User: The target is the bacterial small ribosomal subunit protein bS6: MSLYEHVFIARQDLSNAQAEGLIEHFSTVLADNGGKVVDREYWGVKTMAYKINKNRKGHYAFLKSDAPSAAVQEMERLMRLHDDVMRVLTIKVDKHAEGPSIQMQKRDERERGDRGDRSDRGDRGDRGGFRR
The starting design is an 83-residue minibinder: QDEDVLEISSDNAEIEGVEARRAPNSPRIVFEFPFRFRGRRYAALGMADEDDESVTDAEIYDIETDETVKNARVDFSIEDLRQ

In silico complex, binder last:
């Protein structure tokens, strides 16, 4: 039994409910293999750092687990095989930390700090069809 | 041991764009970034604590094939990723 933390990113086209259903599904997989998801967070749809298979955004999920390594390996295998899951990361940790800090929230707010003034956006009205 | 292990770091890879997200109930920061290594494009999804110096826990993907690079050892300086 060891402590792990996981991130997976699911396809943009899912509904929020479908993405949360994936979290439940993988939690059940871990439980069926002798582990336990002790905390889970659905982060919603976020813009990814790069496109993956024509998706610019994905559903992000963060899981904290307490499990044998074999249970984690099986959950990861199923995540990688799942048609809706684009990216998977698992790390082994010494301890799950608790409680967010205000500094972490401030980083999210400044993620799009330059909203509005992009260097190459000039003529976003390049929709060839219907612009006037 | 590592006949095919790719040793990837801030010193030999060109990092392109970084998204960094703090897990709300954890000191972990999730980093995601494409990078170029030996002329080929990859992407990292990794985690580190706020106070760490490097990201060493990451899954590496080959962007062209969309496959995981299984024999990669990484060490990306967080100072370089933040800027």
């Amino acid at each position: 039994m060891s402590l792990y933390e996981h991130v997976f990113i699911a396809r943009q086209d899912l509904s929020n409910a479908q993405a949360e259903g994936l979290i439940e599904h993988f939690s059940t997989v871990l439980a069926d293999n002798g582990g336990k998801v002790v905390d889970r967070e659905y982060w919603g749809v976020k813009t990814m750092a790069y496109k993956i298979n024509k998706n610019r955004k994905g559903h992000y999920a963060f899981l904290k687990s307490d499990a044998p390594s074999a249970a984690v390996q099986e959950m990861e295998r199923l995540m990688r095989l799942h048609d809706d899951v684009m990216r998977v990361l698992t790390i082994k940790v010494d301890k799950h930390a608790e409680g967010p800090s205000i500094q972490m929230q401030k980083r999210d707010e400044r993620e799009r700090g330059d909203r509005g003034d992009r260097s190459d956006r000039g003529d976003r009205g390049d929709r060839g069809g219907f612009r006037r | 041991q590592d006949e095919d292990v790719l040793e990837i770091s801030s010193d030999n890879a060109e990092i392109e764009g970084v998204e960094a997200r703090r897990a709300p109930n954890s000191p972990r920061i999730v980093f995601e970034f494409p990078f170029r290594f030996r002329g080929r494009r990859y992407a990292a999804l990794g985690m580190a604590d706020e106070d760490d110096e490097s990201v060493t826990d990451a899954e590496i993907y080959d962007i062209e094939t969309d496959e995981t690079v299984k024999n990669a050892r990484v060490d990306f300086s967080i100072e370089d990723l933040r800027q």
Where do they meet?

Advisor: The binder's strands lie across the target's sheet, covering target Val7, Trp43, Tyr60, Phe62, Leu89 and Ile91 and the loop bearing Ala49 and Tyr50. Target Glu5, Arg80 and Arg87 supply salt bridges. Every structure and effect on binding here is a computational judgement of a modelled interface, not a measurement.

User: Is the E19N+L45V+D57P design worse at binding than the start?

Advisor: Yes, it is predicted to be far worse. Binder Asn19 still touches target Ala49, but the shorter Val45 trades target Arg87 for Tyr50, and Pro57 loses target Ile91. Proline may also disturb its strand, though this design cannot separate the causes.

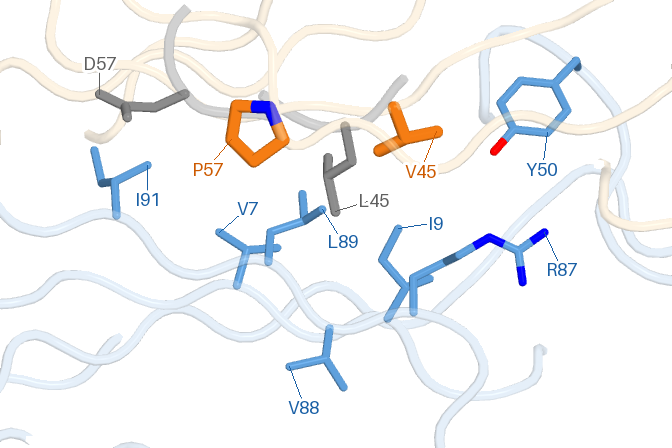
L45V+D57P near target Tyr50, Arg87, Leu89 and Ile91, with old side chains gray, new ones orange and target residues blue. Dashes in these pictures mark polar contacts in a single prediction; a bond that most other predictions lack is treated as absent in the text.

User: R82E: good idea or bad idea for binding?

Advisor: Neither, really. Predicted binding holds steady. Binder position 82 sits in a helix and has no lasting target contact with either charge, so the starting design remains the current lead.

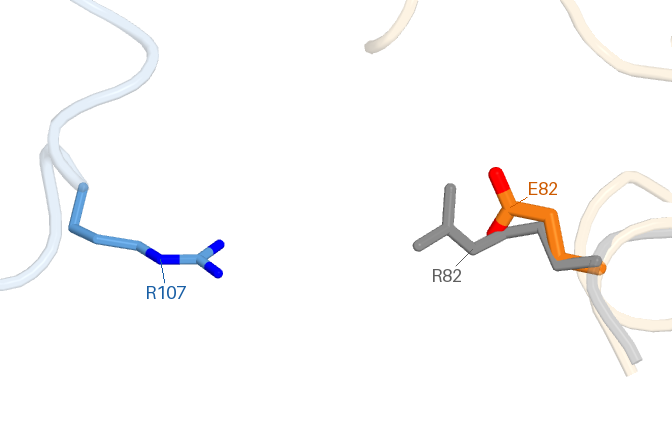
R82E, shown with target Arg107.

User: Is N25K+Y61I a stronger binder than the current lead, or a weaker one?

Advisor: A weaker one, as modelled. Binder loop residue Lys25 gains a salt bridge to target Asp39, but Ile61 lacks the hydrogen bond that binder Tyr61 makes to the backbone of target Val88. That loss may outweigh the gain.

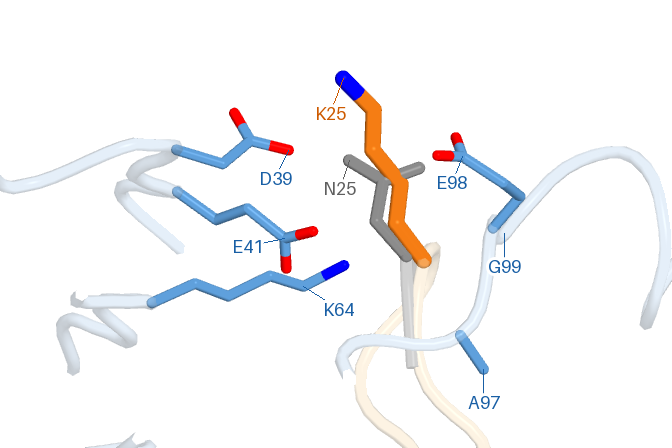
N25K near target Asp39, Glu41 and Lys64, with the old binder laid onto the new pose.

User: How should E19W+R21T rank against the current lead?

Advisor: Far below it in predicted binding. Binder Arg21 lies against target Trp43, Lys46 and Tyr60 and hydrogen-bonds to the Thr47 backbone, whereas Thr21 reaches only Trp43. Binder Trp19 takes over the other contacts, but the pose shifts, suggesting that they are not easily transferred along the strand.

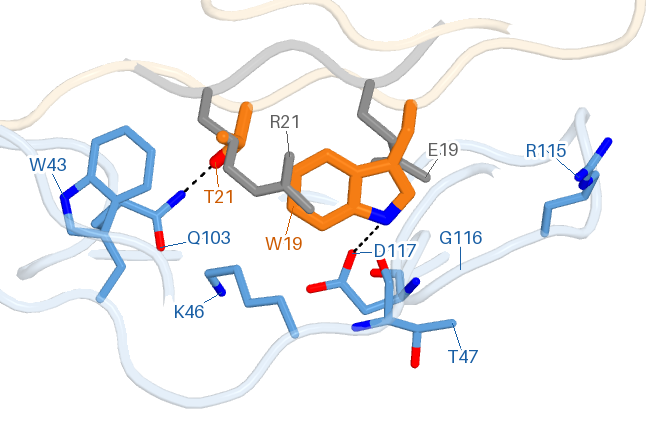
E19W+R21T near target Trp43, Lys46 and Thr47.

User: Characterise the effect of E19N alone.

Advisor: Neutral: computed binding is unaltered. Binder Asn19 stays on target Ala49 and adds a hydrogen bond to the target's Thr47 backbone without evident benefit. This points to L45V, D57P or both as the cause of the earlier drop.

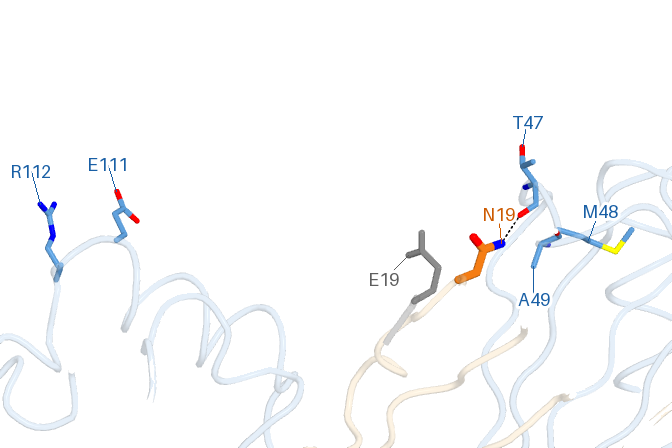
E19N beside target Thr47, Met48 and Ala49.

User: Is A23L+E59Q an improvement or a regression?

Advisor: Neither; it is predicted to perform on par. Binder Leu23 meets target Trp43 and Phe62 as alanine does, while Gln59 turns the salt bridge with target Arg80 into a hydrogen bond. The pose shifts, and that charge pair appears dispensable.

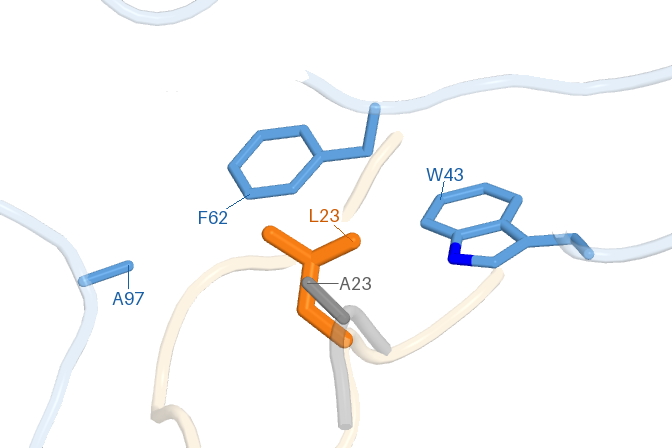
A23L near target Trp43 and Phe62, with the old binder laid onto the new pose.

User: Does R28K+L45A+A58E bind worse than the current lead?

Advisor: Yes, far worse in the prediction, with no reliable pose from which to read new contacts. The substitutions replace binder Arg28, which pairs with target Glu5, trim binder Leu45, and put a charge near the target's hydrophobic Leu89. Any of these could contribute.

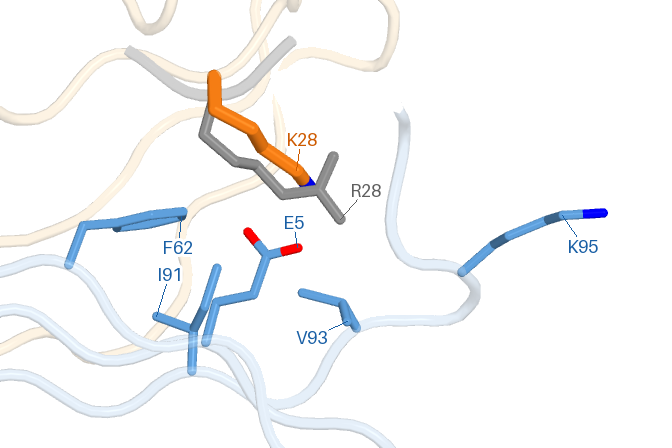
R28K near target Glu5 and Val93, with the variant laid onto the earlier design's pose.

User: Is R21F+D57K a good idea or a bad one?

Advisor: A good one: predicted affinity rises, and this becomes the current lead. Binder Phe21 gives up the hydrogen bond to target Thr47 but keeps Trp43, Lys46 and Tyr60, a largely aromatic patch that plausibly suits a ring. Binder Lys57 still rests on target Ile91, and in the shifted pose binder Leu45 reaches target Ile9. Neither substitution can be credited separately.

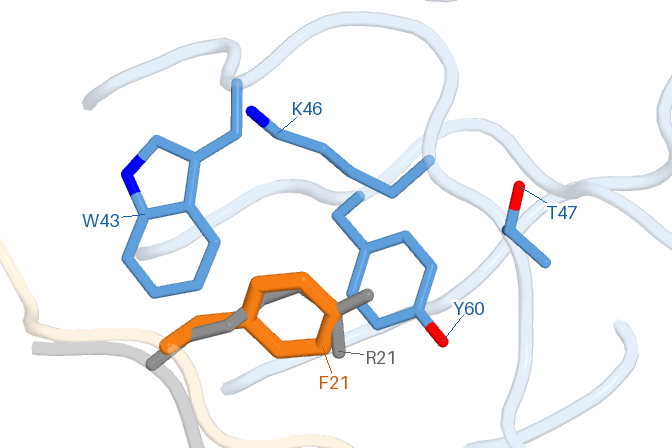
R21F among target Trp43, Lys46, Thr47 and Tyr60.

User: Which describes I29Q+M47F better, stronger or weaker?

Advisor: Weaker, by prediction. Binder position 29 has no steady target contact either way. Binder Phe47 adds target His6 and Val7 to methionine's contacts, but binder Leu45 loses target Ile9. The rigid ring may fit less well, or Gln29 may unsettle the binder's fold.

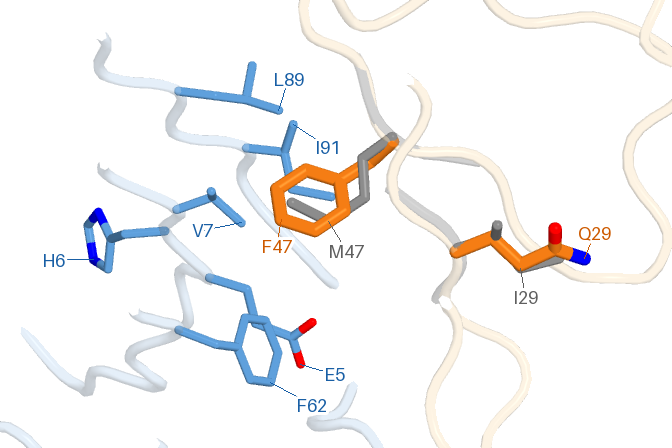
I29Q+M47F with target Val7, Phe62, Leu89 and Ile91, the old binder laid onto the new pose.

User: Where does E32M+A43Y+A58L rank against the current lead?

Advisor: Far below it, as computed. Binder Met32 loses glutamate's hydrogen bonds to target Tyr60 and the Ala49 backbone. Binder Tyr43 gains one to target Arg87, while Leu58 makes no lasting contact. The pose shifts and binder Pro34 leaves target Tyr50, perhaps because of added bulk nearby.

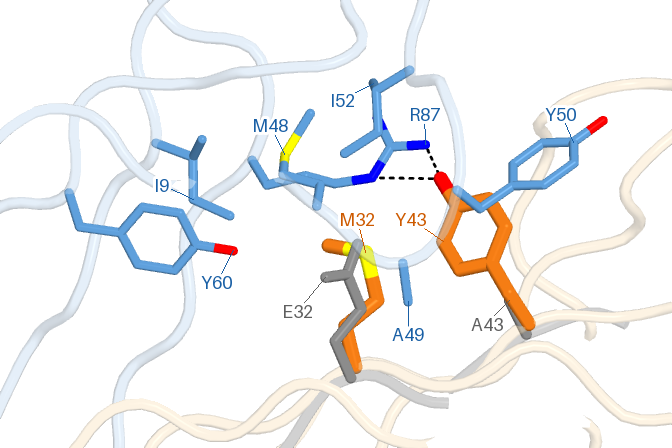
E32M+A43Y near target Ala49, Tyr50, Tyr60 and Arg87, with the old binder laid onto the new pose.

User: What is the effect of P24K?

Advisor: Favourable: predicted binding improves, and Lys24 joins the current lead. Binder Pro24 touches target Trp43, whereas Lys24 lies against target Glu41 and bonds to it through its own backbone. Removing proline frees a backbone NH and loosens the loop, which may matter more than the charge.

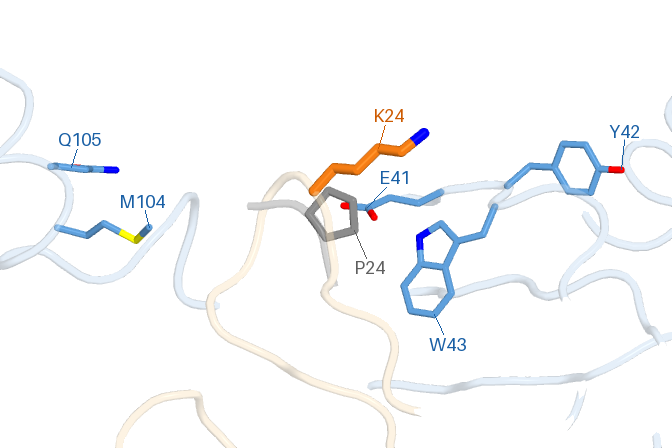
P24K beside target Glu41, Tyr42 and Trp43.

User: Is A23L+A43W+A58I an improvement or a regression?

Advisor: A large predicted regression. Binder Leu23 adds target Glu41 and Trp43, and binder Trp43 adds target Ile52, but Ile58 has no steady contact. Binder Glu32 loses target Tyr50, and Met47 loses target Glu5. The larger side chains may keep the sheets from settling together.

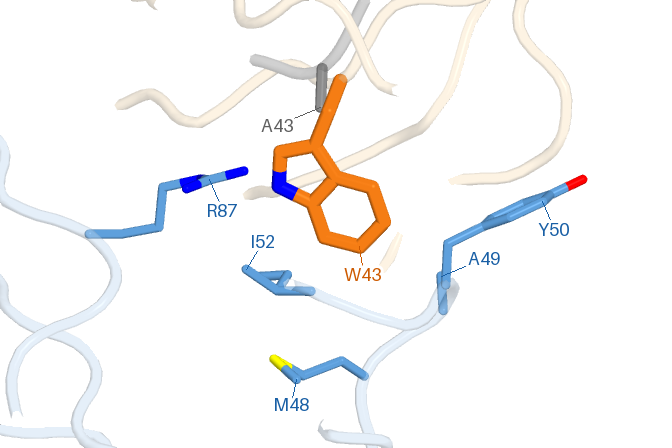
A43W near target Tyr50, Ile52 and Arg87.

User: Is S26A+P27A+A43S worse than the current lead?

Advisor: Yes, it is expected to bind worse. In the binder's loop, Ala26 keeps target Phe62 and adds Ala97, which position 27 now only grazes. Binder Ser43 hydrogen-bonds to target Tyr50, but binder Glu32 loses its bond to target Tyr60. That loss or a floppier loop could be responsible.

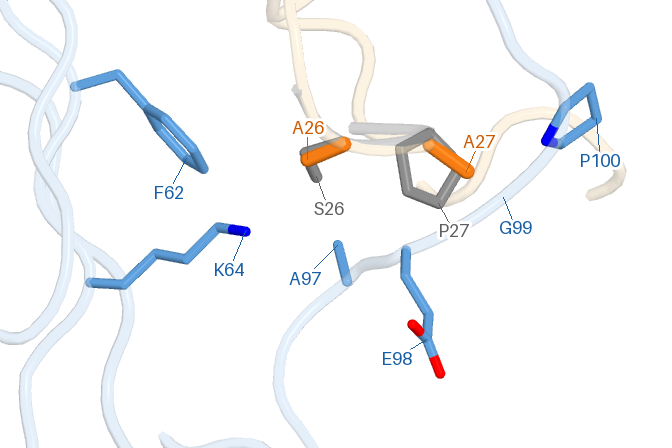
S26A+P27A near target Phe62 and Ala97, with the old binder laid onto the new pose.

User: E19V+K24R+A43V: good idea or bad?

Advisor: Bad idea; modelled binding drops. All three positions keep their partners, yet binder Glu32 and Pro34 both lose target Tyr50. Branched Val43, which touches that ring, is a plausible but unproven cause.

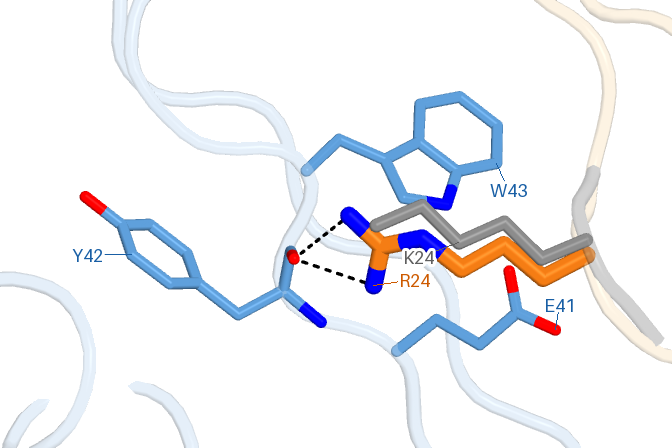
K24R beside target Glu41 and Trp43, with the old binder laid onto the new pose.

User: Does D49R make a stronger binder or a weaker one?

Advisor: Neither; it is predicted to bind equivalently. Binder strand position 49 has no lasting target contact before or after. Hydrogen bonds appear from binder Asn25 to target Asp39 and from binder Ser26 to target Glu5, without a net benefit.

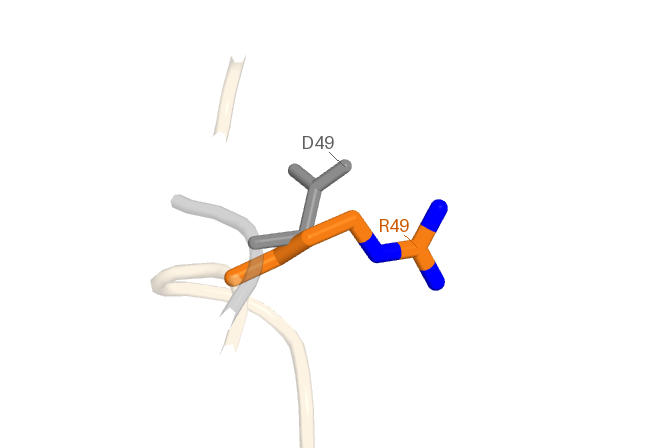
D49R, with no target residue close enough to draw.

User: How does K24E rank against the current lead?

Advisor: Level with it in predicted binding. Binder Glu24 keeps the backbone hydrogen bond to target Glu41 despite their like charges. This supports the idea that P24K helps through the backbone rather than through its positive charge.

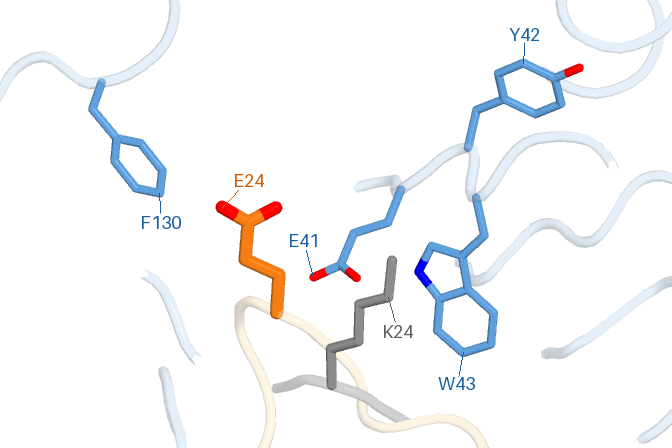
K24E beside target Glu41, Tyr42 and Trp43.

User: Characterise the effect of E19N+K24E.

Advisor: Neutral: expected binding is unchanged, as with each substitution separately. Binder Asn19 again bonds to the backbone of target Thr47, and Glu24 retains its backbone bond to target Glu41. Neither is carried forward.

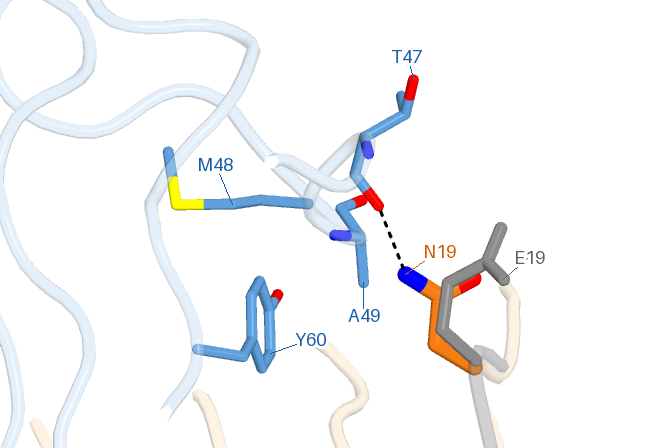
E19N near target Thr47, Ala49 and Tyr60.

User: Is E32F+P34R+D66V an improvement or a regression?

Advisor: Neither; it is computed to be on par. Binder Phe32 loses glutamate's hydrogen bonds but reaches target Ile9 and Ile52, while binder Arg34 bonds to the target's Ala49 backbone. Binder Val66 gives up the salt bridge to target Arg87. New packing may offset the polar losses.

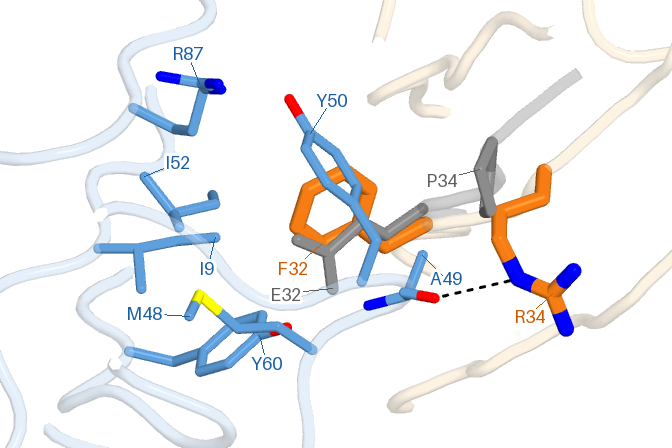
E32F+P34R near target Ile9, Ala49, Tyr50 and Ile52.

User: Is A23P+D49R+E59V worse at binding than the current lead?

Advisor: No, it is predicted to be better, and it becomes the current lead. Binder Pro23 touches target Trp43 as well as Phe62, and Val59 exchanges the salt bridge with target Arg80 for hydrophobic contact with Leu89. Binder Arg49 has no steady contact and is neutral alone, so the gain probably comes from Pro23, Val59 or both.

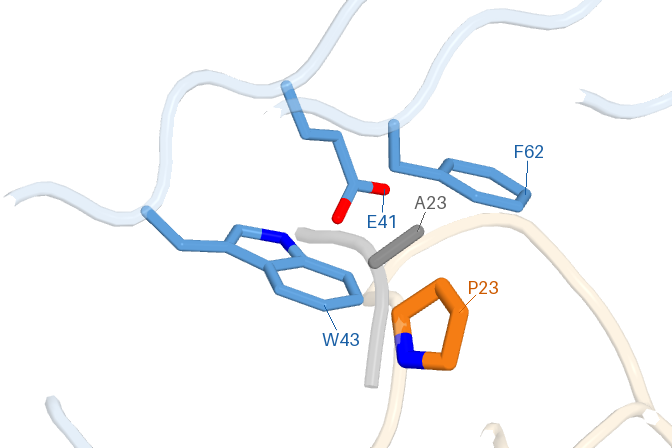
A23P near target Glu41, Trp43 and Phe62.

User: Which design is best overall?

Advisor: The one carrying R21F+A23P+P24K+D49R+D57K+E59V, which has a confidently modelled interface and is predicted to bind far better than the start.
Its sequence is: QDEDVLEISSDNAEIEGVEAFRPKNSPRIVFEFPFRFRGRRYAALGMAREDDESVTKAVIYDIETDETVKNARVDFSIEDLRQ

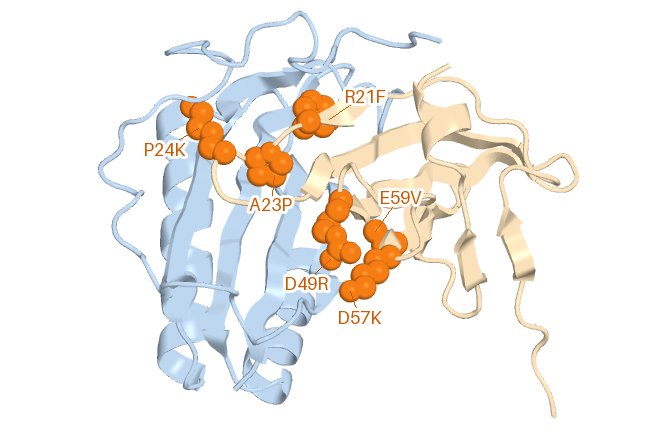
The final complex, with the target pale blue, the binder pale orange and side chains that differ from the start as orange spheres.

User: What does this target want from a binder?

Advisor: The predictions favour hydrophobic cover for its sheet: an aromatic ring at binder position 21 against target Trp43 and Tyr60, binder Pro23 against target Trp43 and Phe62, and binder Val30, Leu45, Met47 and Val59 across target Val7, Leu89 and Ile91.

Around that core, they favour a residue other than proline at binder position 24, with its backbone bonded to target Glu41. The best design also keeps binder Arg28 paired with target Glu5 and binder Tyr61 bonded to the target's Val88 backbone. Binder Glu32 bonds to target Ala49 and Tyr60, although phenylalanine is tolerated there alongside other substitutions.

Designs that shorten binder Leu45, put threonine at 21, or replace Ala43 or Ala58 all fare worse in the predictions. Those substitutions always come with others, so they are best treated as cautions: keep the long hydrophobic side chains over the target's sheet, and keep binder positions 43 and 58 as alanine.